# A charged and aromatic strand face on an MmcQ/YjbR family protein as an antibody site

## The site and the starting antibody

The chemical problem here is variety in a small space. The target, an MmcQ/YjbR family DNA-binding protein from a Verrucomicrobiales bacterium, presents strands that carry acidic and basic side chains close together, with aromatic surface between them and a short helical stretch at one side. A binder has to match each charge with its opposite, cover the greasy parts, and still fit closely.

Everything reported below, structures and outcomes alike, comes from computation and not from the bench, so whether any of these antibodies truly binds remains unknown.

The target sequence is: MVDSKPVQFIRGTATALPEVEEGSVCNKTAFKAGKKNFLFLGSDGEGYDVKLKLQESLEEAAEFSTGQGESINVGSNGWVDLEFSHDKSLPQPVLVRWIRESYQLLVPRKLHSKLEGN

The starting antibody, heavy and light variable domains, is: VH: EVQLVESGGGLVQPGGSLRLSCAASGFTISDYYMHWVRQAPGKGLEWVASISLKGGRTSYADSVKGRFTISADTSKNTAYLQMNSLRAEDTAVYYCARLLQYTYRGGRILPDGDYWGQGTLVTVSS VL: DIQMTQSPSSLSASVGDRVTITCRASQSIDDELAWYQQKPGKAPKLLIYSASSLESGVPSRFSGSRSGTDFTLTISSLQPEDFATYYCQQDFDSPRLTFGQGTKVEIK

Co-folded model of the target and the binder:
Amino acid sequence: MVDSKPVQFIRGTATALPEVEEGSVCNKTAFKAGKKNFLFLGSDGEGYDVKLKLQESLEEAAEFSTGQGESINVGSNGWVDLEFSHDKSLPQPVLVRWIRESYQLLVPRKLHSKLEGN
Amino acid sequence: EVQLVESGGGLVQPGGSLRLSCAASGFTISDYYMHWVRQAPGKGLEWVASISLKGGRTSYADSVKGRFTISADTSKNTAYLQMNSLRAEDTAVYYCARLLQYTYRGGRILPDGDYWGQGTLVTVSS
Amino acid sequence: DIQMTQSPSSLSASVGDRVTITCRASQSIDDELAWYQQKPGKAPKLLIYSASSLESGVPSRFSGSRSGTDFTLTISSLQPEDFATYYCQQDFDSPRLTFGQGTKVEIK
Repeated sequence: MVDSKPVQFIRGTATALPEVEEGSVCNKTAFKAGKKNFLFLGSDGEGYDVKLKLQESLEEAAEFSTGQGESINVGSNGWVDLEFSHDKSLPQPVLVRWIRESYQLLVPRKLHSKLEGN
Repeated sequence: EVQLVESGGGLVQPGGSLRLSCAASGFTISDYYMHWVRQAPGKGLEWVASISLKGGRTSYADSVKGRFTISADTSKNTAYLQMNSLRAEDTAVYYCARLLQYTYRGGRILPDGDYWGQGTLVTVSS
Repeated sequence: DIQMTQSPSSLSASVGDRVTITCRASQSIDDELAWYQQKPGKAPKLLIYSASSLESGVPSRFSGSRSGTDFTLTISSLQPEDFATYYCQQDFDSPRLTFGQGTKVEIK
């Protein structure tokens, strides 16, 4: 199955971060650096799902208005679950910020020095 | 008051079909994950299926994938489990559940209740 | 799927005993673990969420803790109403859920 455009964008954004490796966890792709998973991406014929950790963007995630075919759920400890049909996505700048935030929260700081700018 | 009421259980032969219903009241099912969890006699709890209406996604345990279909009718505020190609090992009490979820209010993550129905028995036997 | 290995499968205890039940996840699930109590003929009842948070209305003799991928439910002083079966459940991989196989706590 060929990745949908939103899935391609998420994978590309995650793998562009320093020292990122892809693994497989329970039918999902796990993106990790420094042996720490910071993003989980699942995909099937109905759509795709993303799990990442937020702190500063939790209020933004909680206030996100979802329509049909999309769902954003805040977890108990800042893990946020996103669910979308393949024709839906968050705005790309939002995805970039949230993926980077999850990386910064979970990956050892020694790898952060390779991040360019904000 | 949140309530979940399962129905549609009964006796069925192997290879047969049943459709379970979960009538919800006190909340709108399209706002939540809905789950089916089963328990064979004298055995533990087993997650079966989940649906997210907003996300447009369904998920199934490997033991039922391809045989069971979870769905919902928002106009009736009711979730369903269509069970096909039933086997003896599908014999169980089937629970409908709206499991704990969280909201973000006043700078805090707050729990939003855990609710289960009383279950409906499905017996698959010759 | 994330596997939840629960132990022991059963135990016998007396009223007033301290009871400890453990659950191990096959991978990191952070604090996204719940403990349920189930009595015969009843639906499960949530006791602990987020590994250590007590659900409303649950007695304070129940507590939960985490060390890495090992989770513990403790009943500090067992009461007659606590004889039941207990399950751990992960929701880290929501909507896919995994329960432990259960621990039956019986009167000695």

Binder residues carry the prefix H: or L: and are numbered sequentially along each chain; residues without a prefix belong to the target. In the starting model, CDR-H2 lies by the acidic residues Asp44, Asp49 and Glu83, CDR-H3 reaches Leu58, Val74 and Ser76, and the light chain covers Lys28, Lys51, Lys53 and Trp79. Each variant is compared with the template, meaning the best design up to that point.

## CDR-H2 at the acidic strands, and the rim of CDR-L3

After H:Arg57Gly, the binder is predicted to show a large loss in affinity relative to the starting template, which is kept. H:Arg57 sits in CDR-H2, forms salt bridges with Asp44 and Asp49, bonds to the backbone of Tyr48 and lies against Glu46, Gly47 and Glu83. The model cannot place the glycine reliably, but glycine has no side chain with which to answer the two acids, which probably accounts for much of the loss.

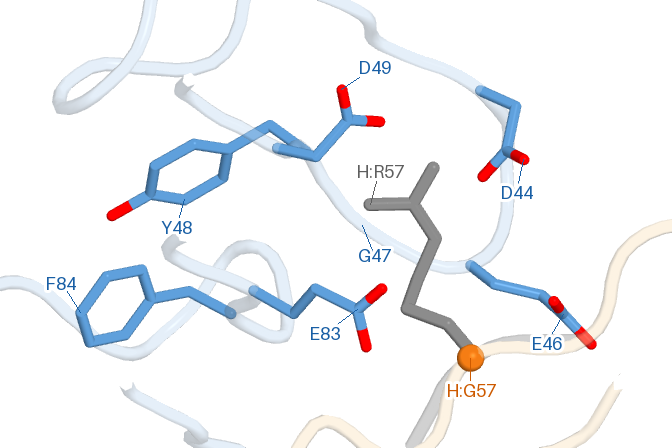
H:Arg57Gly laid onto the earlier design's pose, with the old side chain in gray, the new one in orange and target residues including Asp44, Asp49 and Glu83 in blue. These views use one predicted model apiece and draw its polar contacts as dashes; the discussion ignores those that don't recur across predictions.

If the binder is given H:Gly56Asn/L:Ser94Ala, it will likely bind the target about as well as before, and the template stays. H:Gly56, in CDR-H2, only grazes Glu46; the asparagine adds glancing contact with Gly69 and Ser85. L:Ser94, in CDR-L3, brushes Lys28, and so does the alanine. Both positions look peripheral in this model, in keeping with the level prediction.

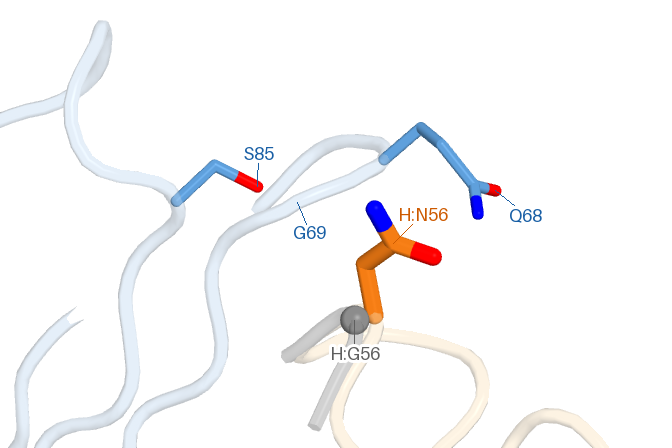
H:Gly56Asn near target residues Gln68, Gly69 and Ser85.

## CDR-H3, the CDR-H2 turn and the aromatic patch

The H:Ile109Tyr variant is thought to leave this binder far less able to bind the target, so the template is unchanged. H:Ile109 is a CDR-H3 residue whose compact, greasy side chain rests on Val74 and Ser76. No dependable position emerges for the tyrosine. Its greater bulk may be hard to fit here, though that is only an inference.

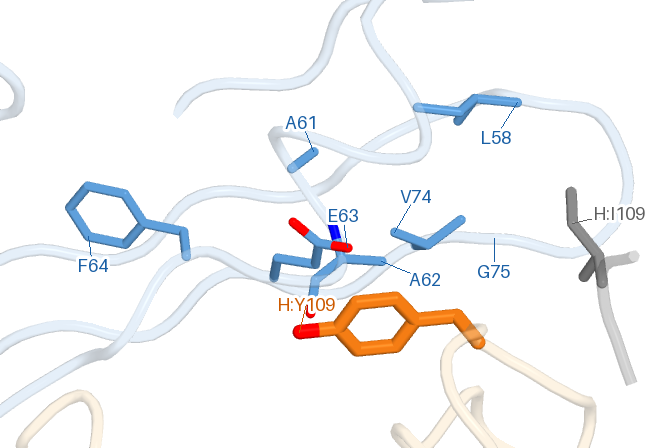
H:Ile109Tyr laid onto the earlier design's pose, near target residues Leu58, Ala62 and Val74.

Per the model, binding after H:Gly55Lys, relative to the template, moves sharply downward, and the mutation is dropped. H:Gly55 is in CDR-H2, in light contact with several residues, among them Gly69, Glu70, Ser71 and Glu83. Lysine's positive charge might seem suited to the nearby glutamates, yet its placement is uncertain. A long side chain is perhaps too large for this spot.

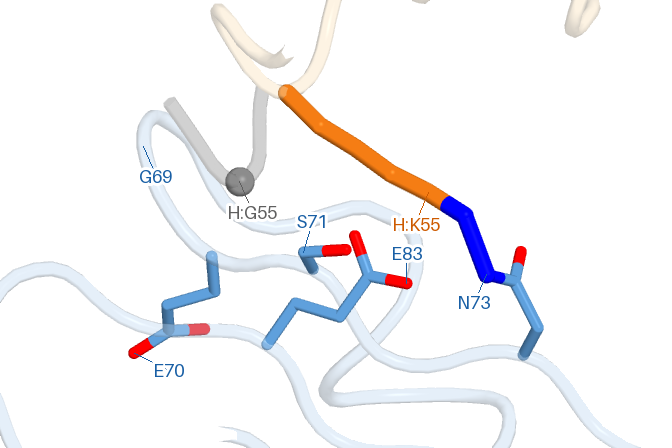
H:Gly55Lys near target residues Glu70, Ser71 and Glu83.

After H:Tyr102Arg, the binder is expected to show a large loss in affinity relative to the template, which again stands. H:Tyr102, in CDR-H3, lays its ring on Gly75 and Ser76. The arginine has no reliably modelled position. It replaces an aromatic surface with a charge, and neither of those two target residues offers an opposite charge in return.

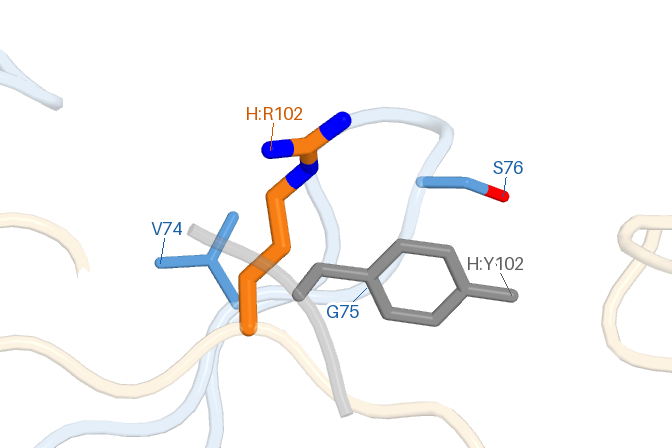
H:Tyr102Arg near target residues Val74, Gly75 and Ser76.

If the binder is given L:Phe92Tyr, it will likely bind the target much worse, and the template does not change. L:Phe92, in CDR-L3, covers Phe40, Lys51 and Trp79, while its backbone bonds to Lys51. The tyrosine differs only by a hydroxyl, and its pose is unresolved. A plausible reading is that this largely aromatic pocket does not readily accept the extra polar group.

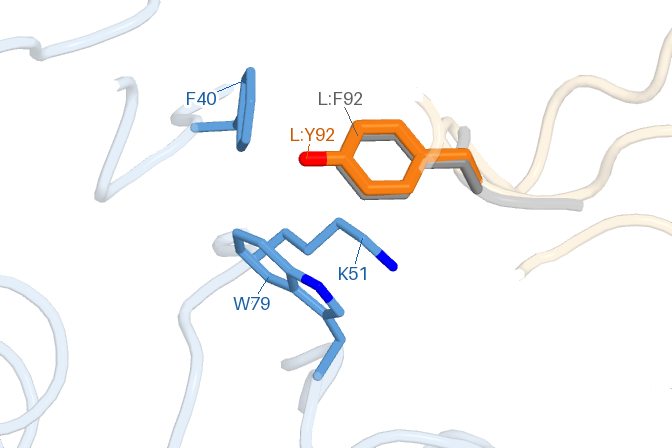
L:Phe92Tyr laid onto the earlier design's pose, near target residues Phe40, Lys51 and Trp79.

The H:Tyr102Thr/L:Arg96His variant is thought to leave this binder far less able to bind the target; neither mutation is retained. H:Tyr102 provides the contact with Gly75 and Ser76 described above, whereas L:Arg96, in CDR-L3, has no steady target contact. Neither new residue is placed reliably. Loss of the tyrosine's aromatic surface may contribute, but the pair does not show how the damage divides.

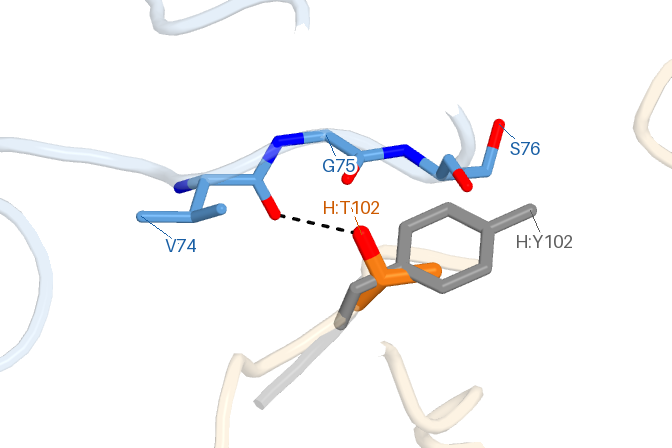
H:Tyr102Thr near target residues Val74, Gly75 and Ser76.

## CDR-H2 at Ser71 and Glu83, and CDR-L3 again

Per the model, binding after H:Ser52Asn, relative to the template, moves strongly upward, and this variant becomes the new template. H:Ser52, in CDR-H2, hydrogen-bonds to Glu83; the asparagine keeps that bond and adds one to Ser71. Around it, H:Arg57 gains a bond to the backbone of Gly47 and contact with Asp49 but gives up its packing on Glu83, and H:Lys54 loses backbone bonds to Gly69 and Glu70. The longer polar side chain, serving two partners, likely outweighs those losses.

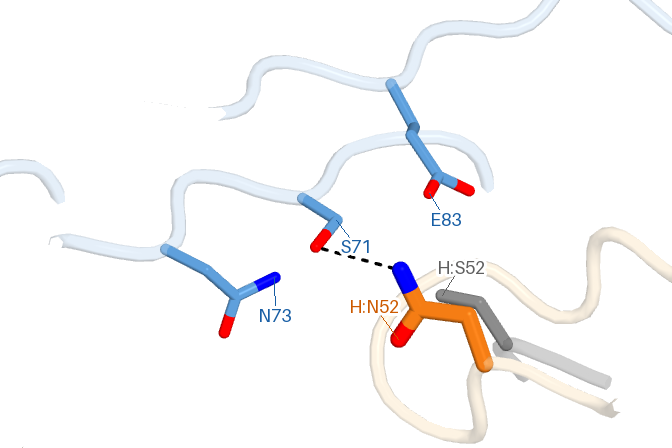
H:Ser52Asn near target residues Ser71, Asn73 and Glu83.

After L:Ser94Phe, the binder is predicted to show a loss in affinity relative to the template, which keeps its serine. L:Ser94 grazes Lys28, while the phenylalanine only grazes Asp81. H:Arg57 also loses its bond to the backbone of Gly47. A large greasy ring beside an acid, with little to cover, seems a poor exchange, although such small contact changes do not fully explain the result.

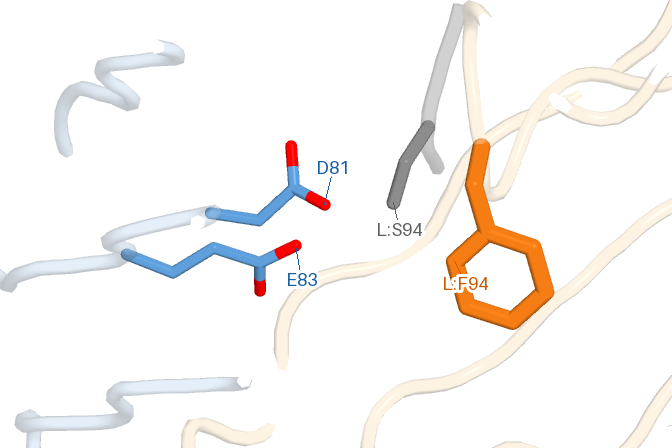
L:Ser94Phe near target residues Asp81 and Glu83.

## CDR-H3 against the helix

If the binder is given H:Tyr104His, it will likely bind the target worse, and the template holds. H:Tyr104, in CDR-H3, packs on Leu58, Glu59 and Ala62, which lie in a helix. The histidine keeps Glu59 and Ala62 but loses Leu58. Elsewhere, H:Ile109 loses Val74 and H:Arg57 its bond to the Gly47 backbone. The smaller, more polar ring probably covers this surface less well.

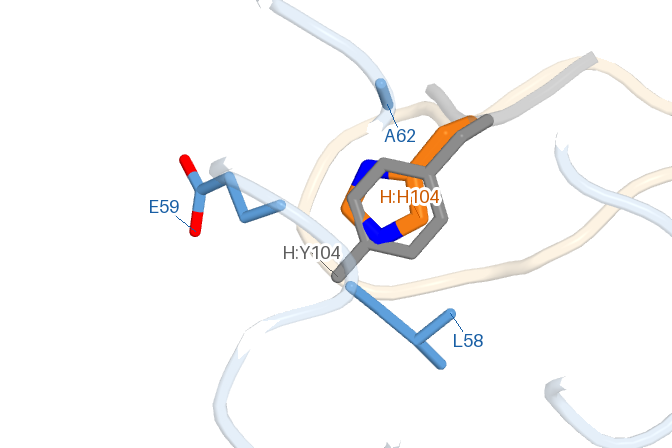
H:Tyr104His near target residues Leu58, Glu59 and Ala62.

The H:Tyr104Phe variant is thought to leave this binder about as able to bind the target, so the tyrosine remains in the template. The phenylalanine packs on the same Leu58, Glu59 and Ala62. This suggests that the six-membered aromatic ring matters here more than the tyrosine's hydroxyl.

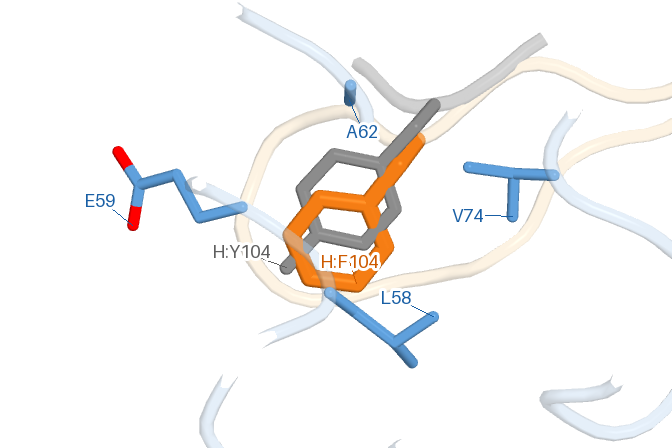
H:Tyr104Phe near target residues Leu58, Glu59, Ala62 and Val74.

Per the model, binding after H:Tyr102Asn/L:Asp93Gln, relative to the template, moves sharply downward, and neither mutation is kept. H:Asn102 packs on Val74 and Gly75, no longer on Ser76. L:Asp93, in CDR-L3, forms a salt bridge with Lys28; the uncharged glutamine merely grazes Val25, Cys26 and Lys28. A new salt bridge from L:Asp30 to Lys53 and packing of L:Asp31 on Asn77 do not rescue the prediction. Lost aromatic surface and lost charge pairing are both plausible causes, and the pair cannot separate them.

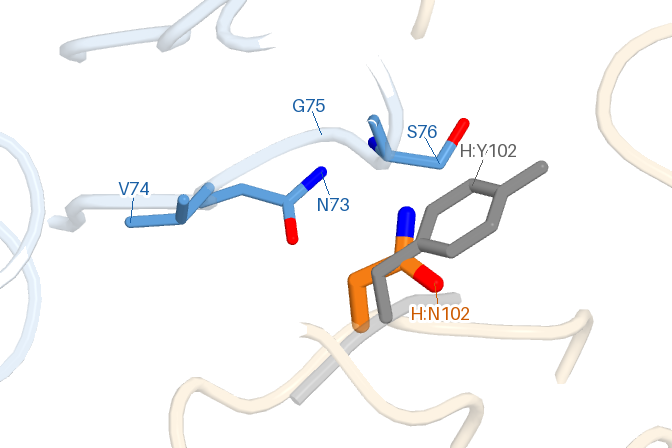
H:Tyr102Asn near target residues Asn73, Val74, Gly75 and Ser76.

## The CDR-H2 turn and the Ser76 contact

After H:Gly55Ser, the binder is expected to show a gain in affinity over the template, and the serine is carried forward. H:Gly55 has a backbone-to-backbone bond with Gly69; H:Ser55 instead bonds to Glu83. H:Arg57 loses its bond to the Gly47 backbone. A small polar side chain appears to fit where the much longer lysine does not.

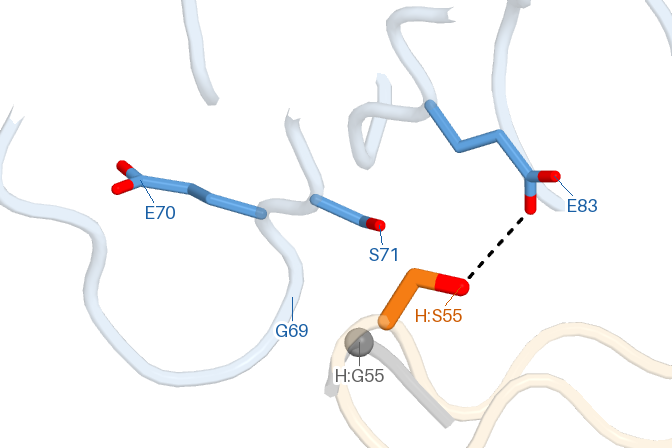
H:Gly55Ser near target residues Gly69, Glu70, Ser71 and Glu83.

If the binder is given L:Asp91Tyr, it will likely bind the target about equally well, and the template stays as it is. L:Asp91, in CDR-L3, has no steady target contact, and the tyrosine only brushes Ser76. H:Ile109 additionally packs on Leu58. These modest additions are consistent with little predicted change.

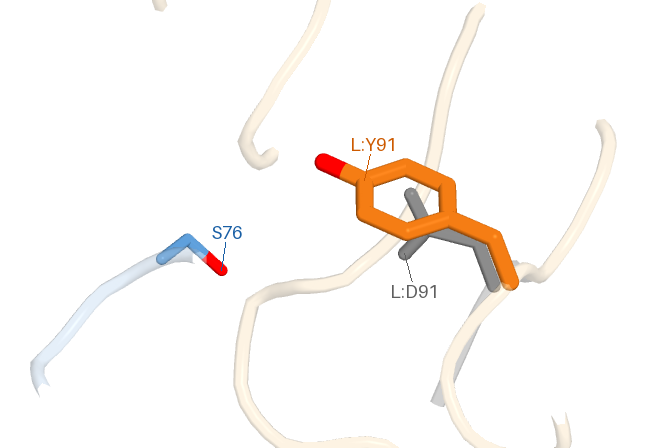
L:Asp91Tyr near target residue Ser76.

The H:Leu100Asn/L:Asp91Tyr variant is thought to leave this binder better able to bind the target, and both mutations enter the template. H:Leu100, in CDR-H3, has no steady target contact, and neither does the asparagine. L:Tyr91 now packs on Ser76 and hydrogen-bonds to it, while L:Ser50 loses its own bond to Ser76. H:Lys54 gains a bond to the backbone of Ile72, H:Ile109 packs on Leu58 and L:Glu32 on Trp79. Since L:Asp91Tyr alone is predicted to be level, the gain belongs to the pair; H:Leu100Asn is untested alone, and the contacts do not show what it contributes.

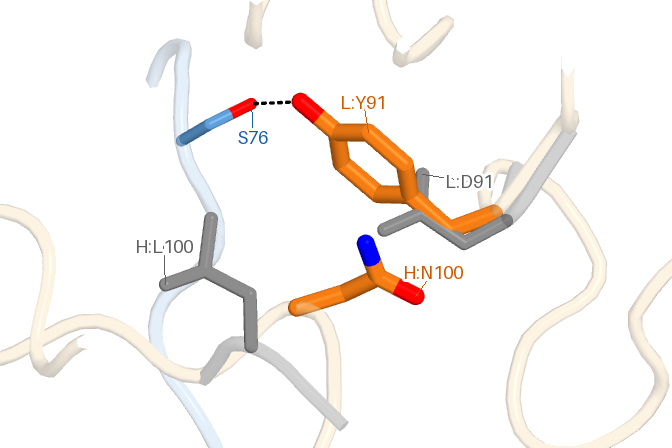
H:Leu100Asn/L:Asp91Tyr near target residue Ser76.

## Charged side chains on both chains

Per the model, binding after H:Lys54Tyr, relative to the template, moves sharply downward, and the lysine is retained. H:Lys54, in CDR-H2, packs on Ser71 and bonds to Asn73 and to the backbone of Ile72. The tyrosine instead packs on Glu70, with a backbone-to-backbone bond to Gly69. H:Arg57 regains packing on Glu83, but H:Asn52 loses its own there, and H:Ile109 loses Ser76. The aromatic ring evidently does not reproduce the lysine's polar contacts, a likely reason for the drop.

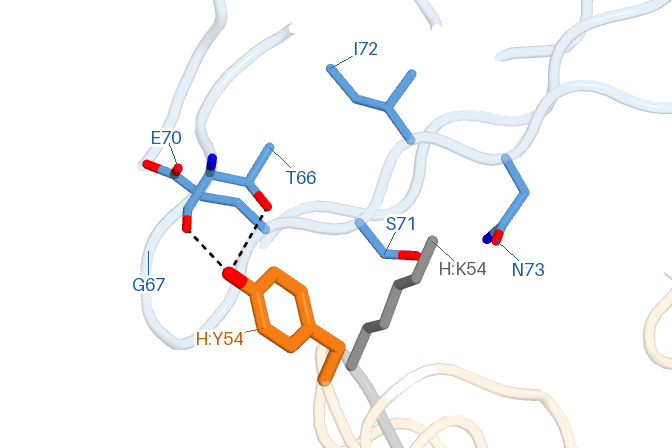
H:Lys54Tyr near target residues Glu70, Ser71, Ile72 and Asn73.

After L:Glu32Phe, the binder is predicted to show a loss in affinity relative to the template, which is left unchanged. L:Glu32, in CDR-L1, forms a salt bridge with Lys51 and packs on Trp79. The phenylalanine packs on both residues but cannot pair with the lysine's charge. L:Asp30 also loses its salt bridge to Lys53 and its packing on Trp79, and H:Ile109 loses Ser76. A new bond from L:Gln27 to the backbone of Cys26 does not offset this, and the missing negative charge is the simplest explanation.

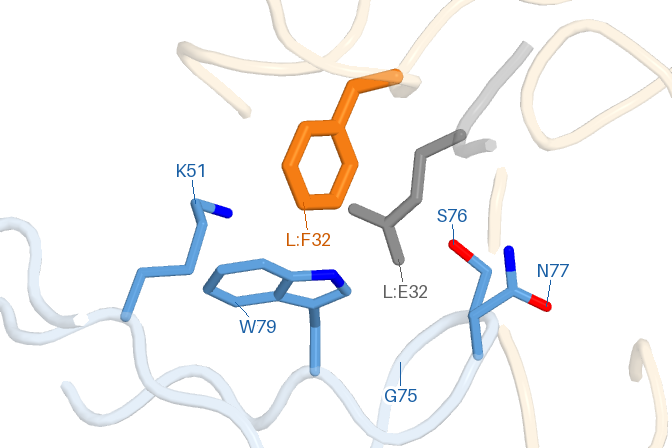
L:Glu32Phe near target residues Lys51, Asn77 and Trp79.

## The best design

The best design overall carries H:Ser52Asn, H:Gly55Ser, H:Leu100Asn and L:Asp91Tyr, and its predicted binding is far better than that of the starting antibody.

Its sequence is: VH: EVQLVESGGGLVQPGGSLRLSCAASGFTISDYYMHWVRQAPGKGLEWVASINLKSGRTSYADSVKGRFTISADTSKNTAYLQMNSLRAEDTAVYYCARLNQYTYRGGRILPDGDYWGQGTLVTVSS VL: DIQMTQSPSSLSASVGDRVTITCRASQSIDDELAWYQQKPGKAPKLLIYSASSLESGVPSRFSGSRSGTDFTLTISSLQPEDFATYYCQQYFDSPRLTFGQGTKVEIK

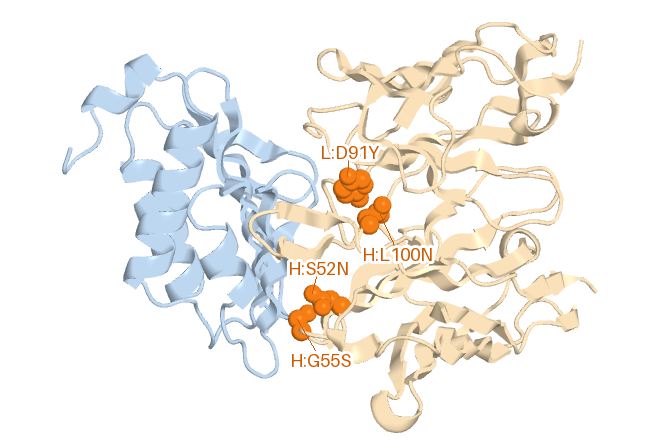
The whole final complex, with the target in pale blue, the binder in pale orange and the side chains that differ from the start as orange spheres.

## What this target wants from a binder

The predictions favor a binder that answers each charge on this face with its opposite. On the heavy chain, position 57 calls for arginine against Asp44 and Asp49, and glycine there is costly. Position 54 favors lysine over tyrosine. Position 52 favors asparagine, which can serve Ser71 and Glu83 together, and position 55 accepts a small polar serine but not a long lysine.

In CDR-H3, position 104 wants a phenylalanine or tyrosine ring against the helix, with histidine a weaker substitute. Position 109 favors isoleucine over tyrosine. Position 102 favors tyrosine: arginine alone is predicted to be much worse, and threonine and asparagine point the same way, though each was tested alongside a second mutation.

On the light chain, position 92 wants phenylalanine against Phe40, Lys51 and Trp79, without an added hydroxyl. Position 32 favors glutamate facing Lys51. An aspartate at position 93 facing Lys28 is sensible chemistry, but its replacement was tested only as part of a pair. Position 94 is best kept small, since phenylalanine is predicted to hurt. Tyrosine at position 91 helps only together with H:Leu100Asn, so those two are best treated as a unit.

What to avoid, on these predictions, is removing a charge that has a partner, trading aromatic surface for small or polar groups in CDR-H3, and placing bulk where the fit is already close.